The surface our binder covers belongs to an ArnR1-like winged helix-turn-helix domain-containing protein from Nitrososphaera viennensis. It brings together parts of two helices, a loop carrying an aspartate, and strands where basic residues sit beside an isoleucine and a tyrosine.

Here is the target: MFHSSDAMSSPETRIGYLARVMKVLIENDGITVTNLAMLSRTNHKRCNVLLARLEQRGFVKIRTKGKRRYVILTERGTTFARRVVEVSQLQFWLCA

And here is the starting binder, a nanobody: EVQLVESGGGLVQAGGSLRLSCVASGITSLSPTMAWYRQPPGNERDWVATINPEVELYADSVKGRFTVSRDNAKNTLYLQMNSLEPEDTATYYCWDRGRFIWGQGTLVTVSS

Predicted starting complex, target first:
């Protein structure tokens, strides 16, 4: 039996969490917030906090259609997301 | 060689319409997620519209006036632009999300 987690609460670093979300956004532009949270193994509350910060900085656009909210990476957001994933991978290699 | 080729730009009076097209050369199909961006003169490239298998999404500034669509049989992405305003003047770019490639752009100029 496998375990899944809706929240980042231990031992993953904040860069590790951010990298999981960024990787999902890179691979799934226009994803719903629900699916983003599920694929990133986080919960809606935590995901929405991050998305609000990303939107404020111009890294994502959030659009509502019907009852669903969709997330679009901007050009600035894509550059940011790739750098975050790269840093997370470097941290892994240095600590292994 | 894979390239996205936009066409359909030009000079149009305010209130007019244009239809932009984007087709990939060197591949057999567009990615499931495609987008339009635009770069007004002297400004950053800005998101216009996205289409994926579930949804079409628009920037607030173009909602109700622009329609993104695709024709999978022709491997072509479209942007129908109606009720054009001078503020819509920009170079319009096609973005293939899955391949992370941009088109060369097509200039749209809207005169008053």
């Amino acid at each position: 039996m496998f375990h899944s987690s809706d929240a980042m609460s231990s031992p993953e670093t904040r860069i590790g969490y951010l990298a999981r979300v960024m990787k999902v956004l890179i691979e799934n532009d226009g994803i719903t917030v629900t699916n983003l949270a599920m694929l990133s193994r986080t919960n809606h509350k935590r995901c929405n906090v991050l998305l609000a910060r990303l939107e404020q900085r111009g890294f994502v656009k959030i659009r509502t259609k019907g009852k669903r909210r969709y997330v679009i990476l901007t050009e600035r957001g894509t550059t940011f997301a790739r750098r975050v994933v790269e840093v997370s991978q470097l941290q892994f290699w240095l600590c292994a | 060689e894979v390239q996205l080729v936009e066409s359909g730009g030009g000079l149009v009076q305010a209130g007019g319409s244009l239809r932009l097209s984007c087709v990939a050369s060197g591949i057999t199909s567009l990615s499931p997620t495609m987008a339009w961006y635009r770069q007004p003169p002297g400004n950053e490239r800005d998101w216009v519209a996205t289409i994926n298998p579930e949804v079409e999404l628009y920037a607030d500034s173009v909602k109700g006036r622009f329609t993104v669509s695709r024709d999978n049989a022709k491997n072509t992405l479209y942007l129908q632009m109606n009720s054009l305003e001078p503020e819509d003047t920009a170079t319009y770019y096609c973005w293939d999300r899955g391949r992370f490639i941009w088109g060369q752009g097509t200039l749209v100029t809207v005169s008053s």

We number each chain sequentially, without an antibody scheme. Every structure and every effect on binding comes from computation, and none is measured.

At the start, the binder's CDR1 and CDR2 meet the target's loop at Asp29 and Gly30, CDR2 and the framework cover the strands, and CDR3 reaches the helices. Each mutant is built on, and compared with, the best design so far, which we call the baseline.

## Mutant 1: R97G

The R97G mutant, modelled with the target, is seemingly a far weaker binder. In CDR3, Arg97 forms a salt bridge with the target's Asp29 and hydrogen bonds to the backbone of Leu25 and Ile26. Glycine has no side chain to do either, and no reliable complex emerges.

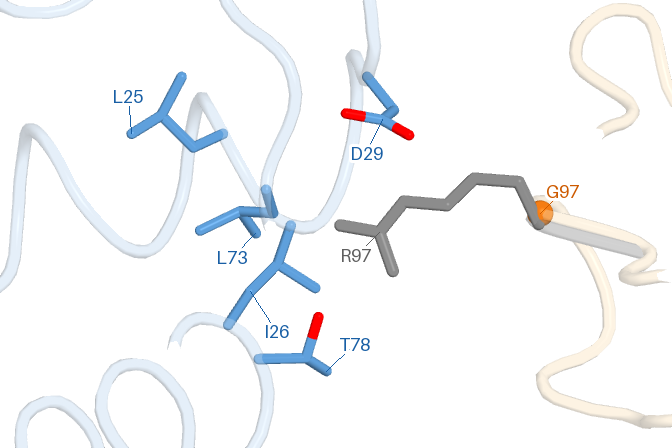
R97G laid onto the earlier pose near Leu25, Ile26 and Asp29, with the old side chain gray, the new residue orange and the target blue. These views use one predicted model apiece and draw its polar contacts as dashes; a bond that most other predictions lack is treated as absent in the text.

## Mutant 2: T33A and N52L

Incorporating T33A and N52L is predicted to reduce affinity. The binder's Thr33 rests against the target's Asp29, while its Asn52 hydrogen bonds to the Gly30 backbone. Both loop contacts lose their polar groups, but with the new pose uncertain, we cannot divide the blame.

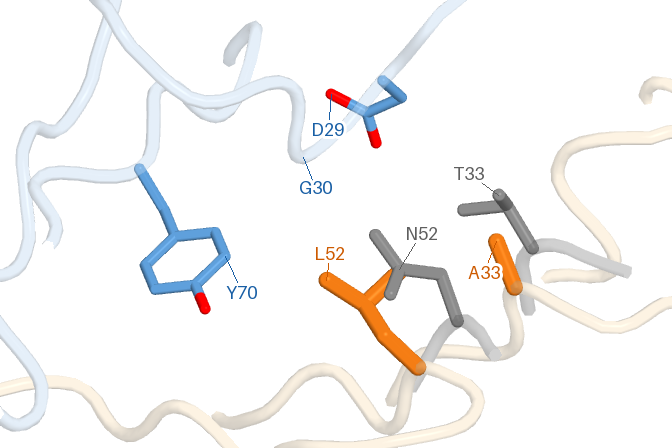
T33A and N52L near the target's Asp29, Gly30 and Tyr70.

## Mutant 3: T33K and Y58I

For predicted binding, T33K with Y58I is very harmful. Lysine might complement the target's Asp29, but it is much longer than the threonine lying there. The binder's Tyr58 bonds to the target's Arg63 through its backbone, which isoleucine retains. No dependable pose tells us what fails.

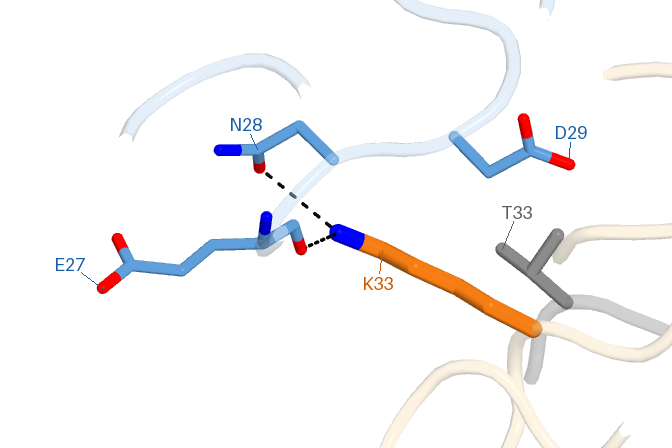
T33K beside the target's Glu27, Asn28 and Asp29.

## Mutant 4: N52L and G98K

With N52L and G98K, the modelled binder appears stronger, and it becomes the baseline. Leu52 replaces the hydrogen bond to the target's Gly30 with packing. Lys98 just grazes the target's Arg82, where glycine made no steady contact. The binder's Trp95 also settles against the target's Thr74 and Glu75, while its Arg45 loses a salt bridge to Glu75. Either change could be responsible.

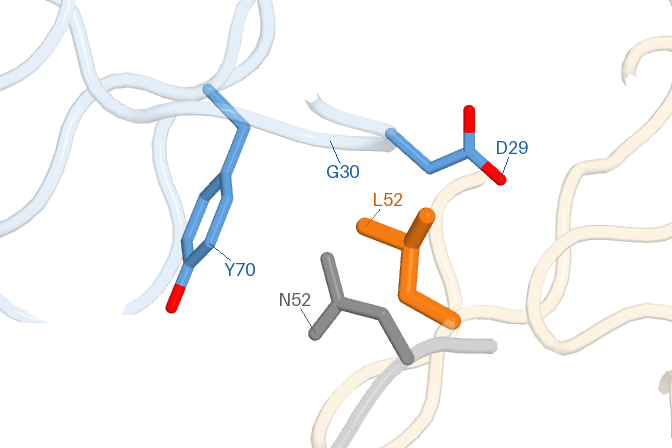
N52L near the target's Asp29, Gly30 and Tyr70.

## Mutant 5: F100I

Incorporating F100I is expected to boost affinity, so we carry it forward. In CDR3, Phe100 lies against Glu75, Thr78 and Arg82 on a target helix, and isoleucine keeps the last two. Meanwhile, the binder's Leu52 reaches the target's Ile72, and its Arg97 regains the bond to Leu25. The smaller side chain may let its neighbours seat better.

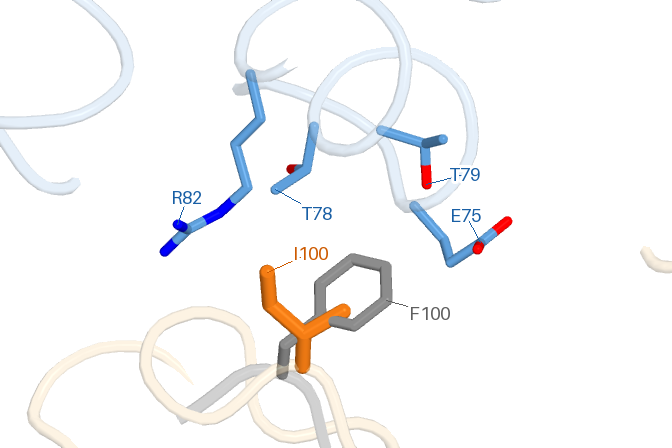
F100I facing the target's Glu75, Thr78 and Arg82.

## Mutant 6: L52N and R97P

For binding, L52N with R97P is computed to be very damaging. Asn52 trades packing across the target's Asp29, Gly30 and Ile72 for a backbone hydrogen bond to Gly30. Pro97 touches Asp29 but loses arginine's salt bridge and hydrogen bonds. Either loss could contribute.

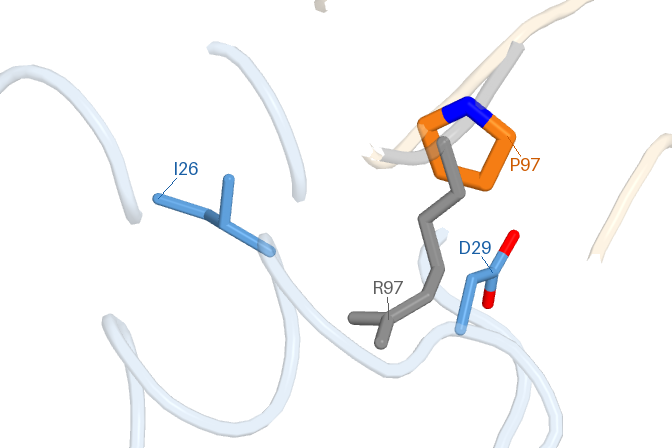
R97P near the target's Ile26 and Asp29, with the old binder laid onto the new pose.

## Mutant 7: R97L and I100Y

The R97L and I100Y mutant, as modelled, binds about as well as the baseline, which we keep. Leu97 gives up the polar bonds but lies against the target's Ile26 and Asp29, while Tyr100 covers Thr78 and Arg82 as isoleucine did. Hydrophobic packing may substitute for arginine's bonds, or tyrosine may offset a loss.

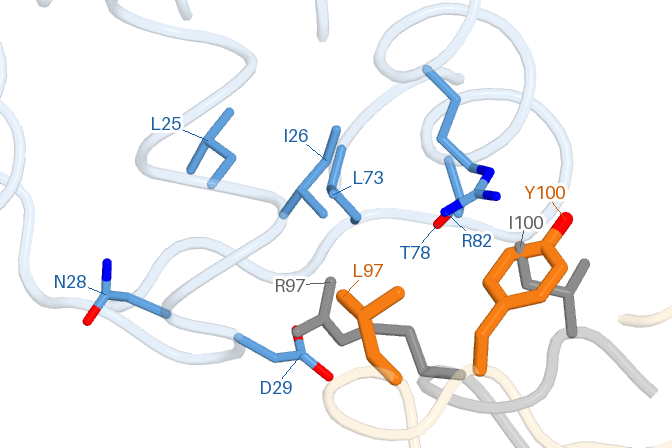
R97L and I100Y near the target's Ile26, Asp29, Thr78 and Arg82.

## Mutant 8: L57I and W95Q

Incorporating L57I and W95Q is predicted to cut affinity sharply, and leaves no trustworthy pose. The binder's Leu57 lies on the target's Arg63 and Tyr70, and its Trp95 spans Thr74, Glu75 and Thr78. Losing that broad ring is a plausible cause, though isoleucine's different branching could also matter.

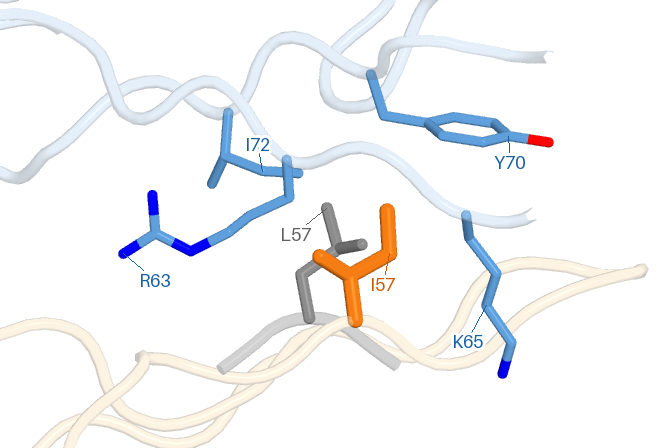
L57I near the target's Arg63, Tyr70 and Ile72.

## Mutant 9: P32T and R97H

For predicted binding, P32T with R97H is a large setback. The binder's Pro32 only brushes the target's Asp29, and threonine makes no lasting contact. His97 keeps the hydrogen bond to Ile26 and touches Asp29, Leu73 and Thr78, but loses the Leu25 bond and the salt bridge. A shorter, mostly neutral ring may stand in poorly for arginine.

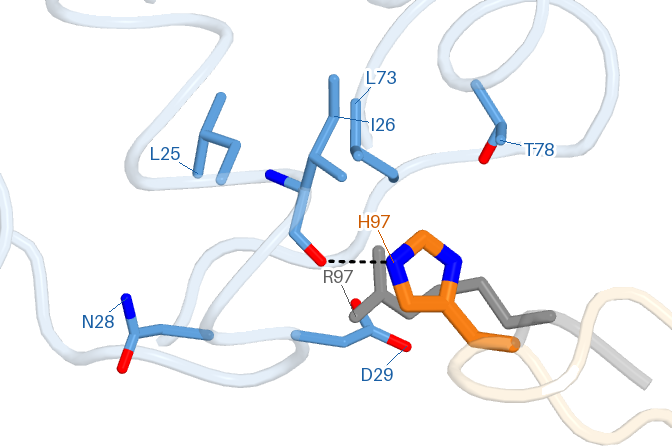
R97H near the target's Ile26, Asp29, Leu73 and Thr78.

## Mutant 10: L52Y and R97Y

The modelled L52Y and R97Y mutant looks like a much weaker binder. Both positions border the target's Asp29, and two bulky rings may crowd that loop. Without a credible pose, this remains a guess.

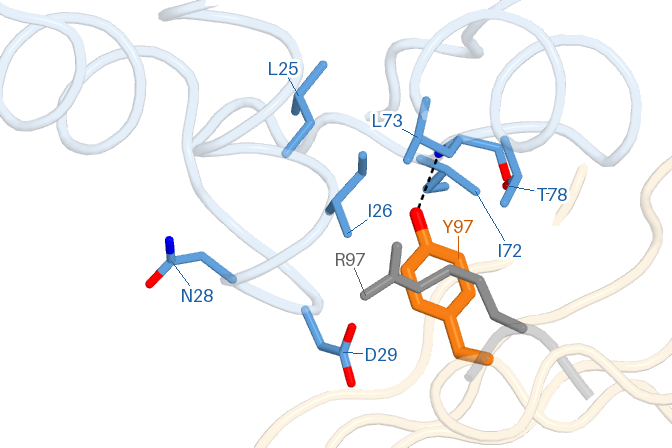
R97Y near the target's Leu25, Ile26 and Asp29.

## Mutant 11: R97P

Incorporating R97P alone is expected to reduce affinity greatly. Proline again touches only the target's Asp29, losing the salt bridge and all contact with Leu25 and Ile26. It probably lacks the reach of arginine or leucine, and it may also distort CDR3.

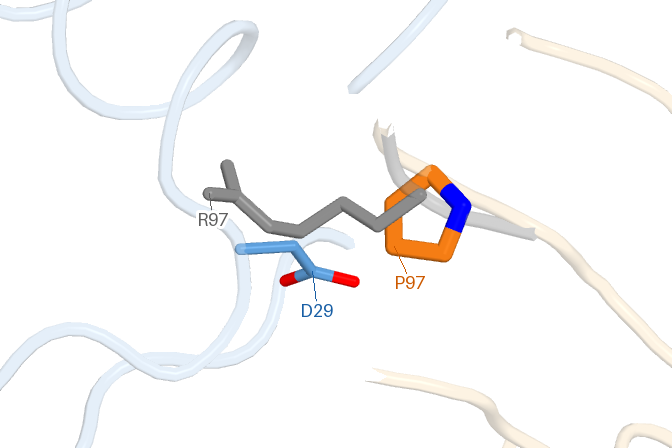
R97P beside the target's Asp29, with the old binder laid onto the new pose.

## Mutant 12: L52N and I100F

For computed binding, restoring two starting residues with L52N and I100F is very harmful. Asn52 hydrogen bonds to the backbone of the target's Asp29 but gives up leucine's packing. Phe100 touches Thr78 and Arg82 just as isoleucine does, so its contacts reveal no cost.

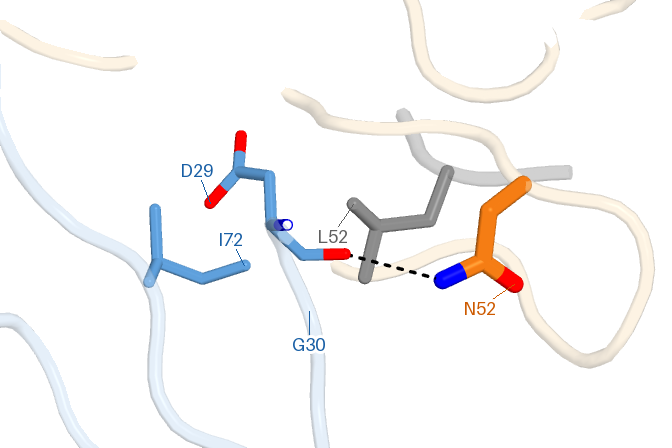
L52N near the target's Asp29, Gly30 and Ile72.

## Mutant 13: P32Y and T33I

With P32Y and T33I, the modelled binder seems far weaker and finds no convincing pose. The baseline's Thr33 now hydrogen bonds to the target's Asp29, which isoleucine's side chain cannot do. Tyrosine adds bulk next door, so CDR1 may suffer in both chemistry and shape.

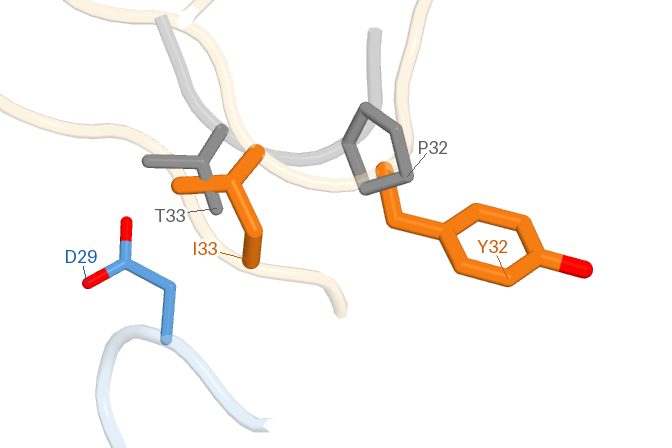
P32Y and T33I beside the target's Asp29.

## Mutant 14: T50L and I100E

Incorporating T50L and I100E is predicted to lower affinity steeply. Glu100 forms a salt bridge with the target's Arg82 but leaves Thr78. In CDR2, Thr50 sits against the target's Ile72, whereas Leu50 scarcely reaches it, and the binder's Leu52 loses Ile72 too. Disturbed packing may outweigh the new charge pair.

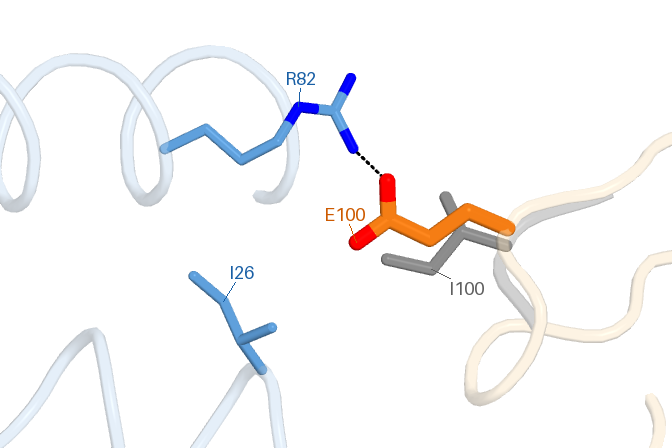
I100E near the target's Ile26 and Arg82, with the old binder laid onto the new pose.

## Mutant 15: L52N

For predicted binding, L52N on its own is strongly detrimental. Asparagine only skims the target's Asp29 and Gly30 and loses Ile72. This isolates position 52, and suggests that close packing on the loop is worth more here than an amide.

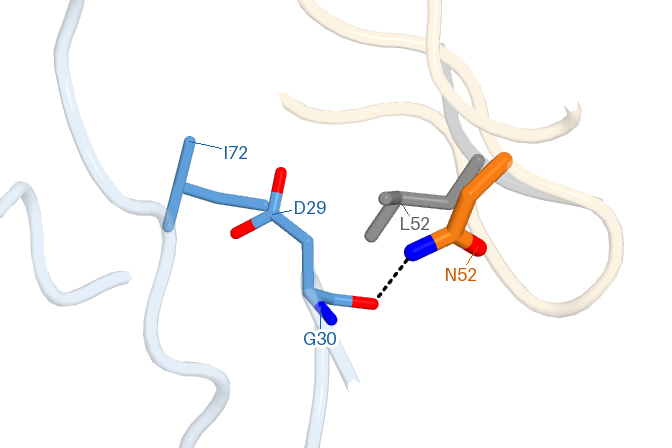
L52N facing the target's Asp29, Gly30 and Ile72.

## Mutant 16: L52T and I100E

The L52T and I100E mutant, modelled in the complex, is seemingly a stronger binder and becomes the baseline. Compact Thr52 stays against the target's Asp29 and Gly30, while the binder's Leu57 picks up Ile72. Glu100 pairs with the target's Arg82 and this time keeps Thr78. Neither change earns sole credit, but glutamate's success here casts suspicion on T50L in mutant 14.

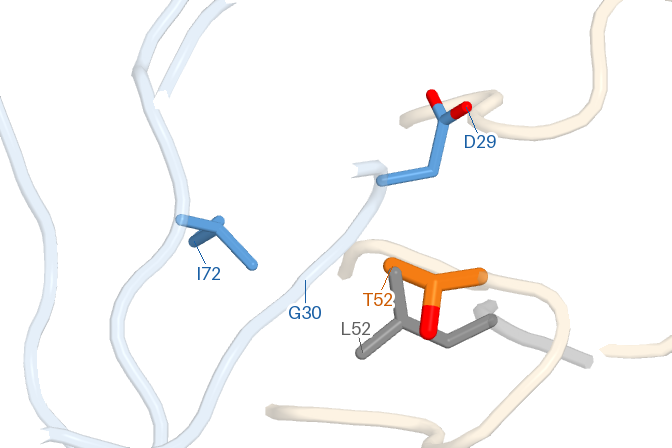
L52T near the target's Asp29, Gly30 and Ile72.

## Mutant 17: W95F

Incorporating W95F is expected to reduce affinity. Tryptophan covers the target's Thr74, Glu75 and Thr78, while phenylalanine holds no steady contact, and the binder's Thr33 loses its hydrogen bond to Asp29. The smaller ring apparently cannot span the gap.

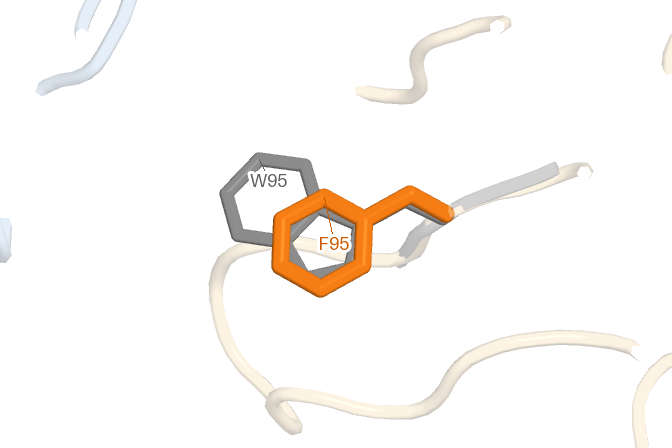
W95F, with the old binder laid onto the new pose and no target residue close enough to draw.

## What this surface asks for

The best design is mutant 16, carrying N52T, G98K and F100E relative to the start. It is predicted to bind far better, with a confidently modelled interface.

Its sequence is: EVQLVESGGGLVQAGGSLRLSCVASGITSLSPTMAWYRQPPGNERDWVATITPEVELYADSVKGRFTVSRDNAKNTLYLQMNSLEPEDTATYYCWDRKREIWGQGTLVTVSS

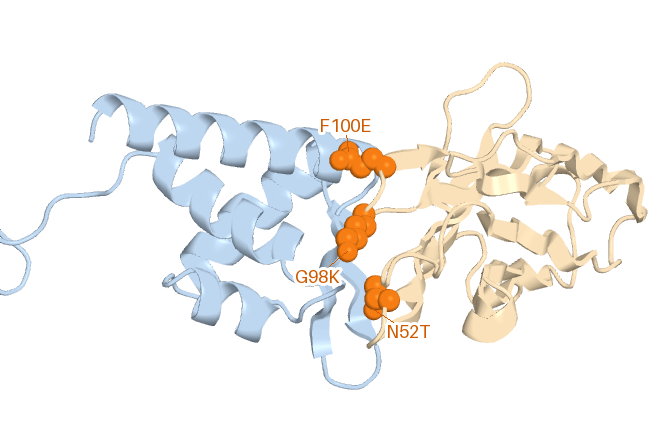
The final complex, with the target pale blue, the binder pale orange and the changed side chains as orange spheres.

Around the target's Asp29 and Gly30, the predictions favor a close fit: the binder's Thr33 offering a hydroxyl, threonine or leucine packing at position 52, and Arg97 pairing with the aspartate while bonding to the Leu25 and Ile26 backbone. Leucine at 97 is tolerated, at least alongside Tyr100.

On the helix bearing Glu75, Thr78 and Arg82, they favor tryptophan's broad ring at binder position 95. At 100 they favor isoleucine over phenylalanine or, together with Thr52, a glutamate to meet Arg82. Lys98 comes along without a clear contact of its own.

On the strands, the best design keeps Trp47, Thr50 and Leu57 over the target's Ile72, with Glu56 and Asp60 answering the target's Lys65 and Arg63, though none is tested alone.

The predictions argue against glycine or proline at 97, asparagine at 52 and a smaller ring at 95. More tentatively, since these changes come only in pairs, they discourage rings at 97, replacing Thr33 and enlarging Thr50.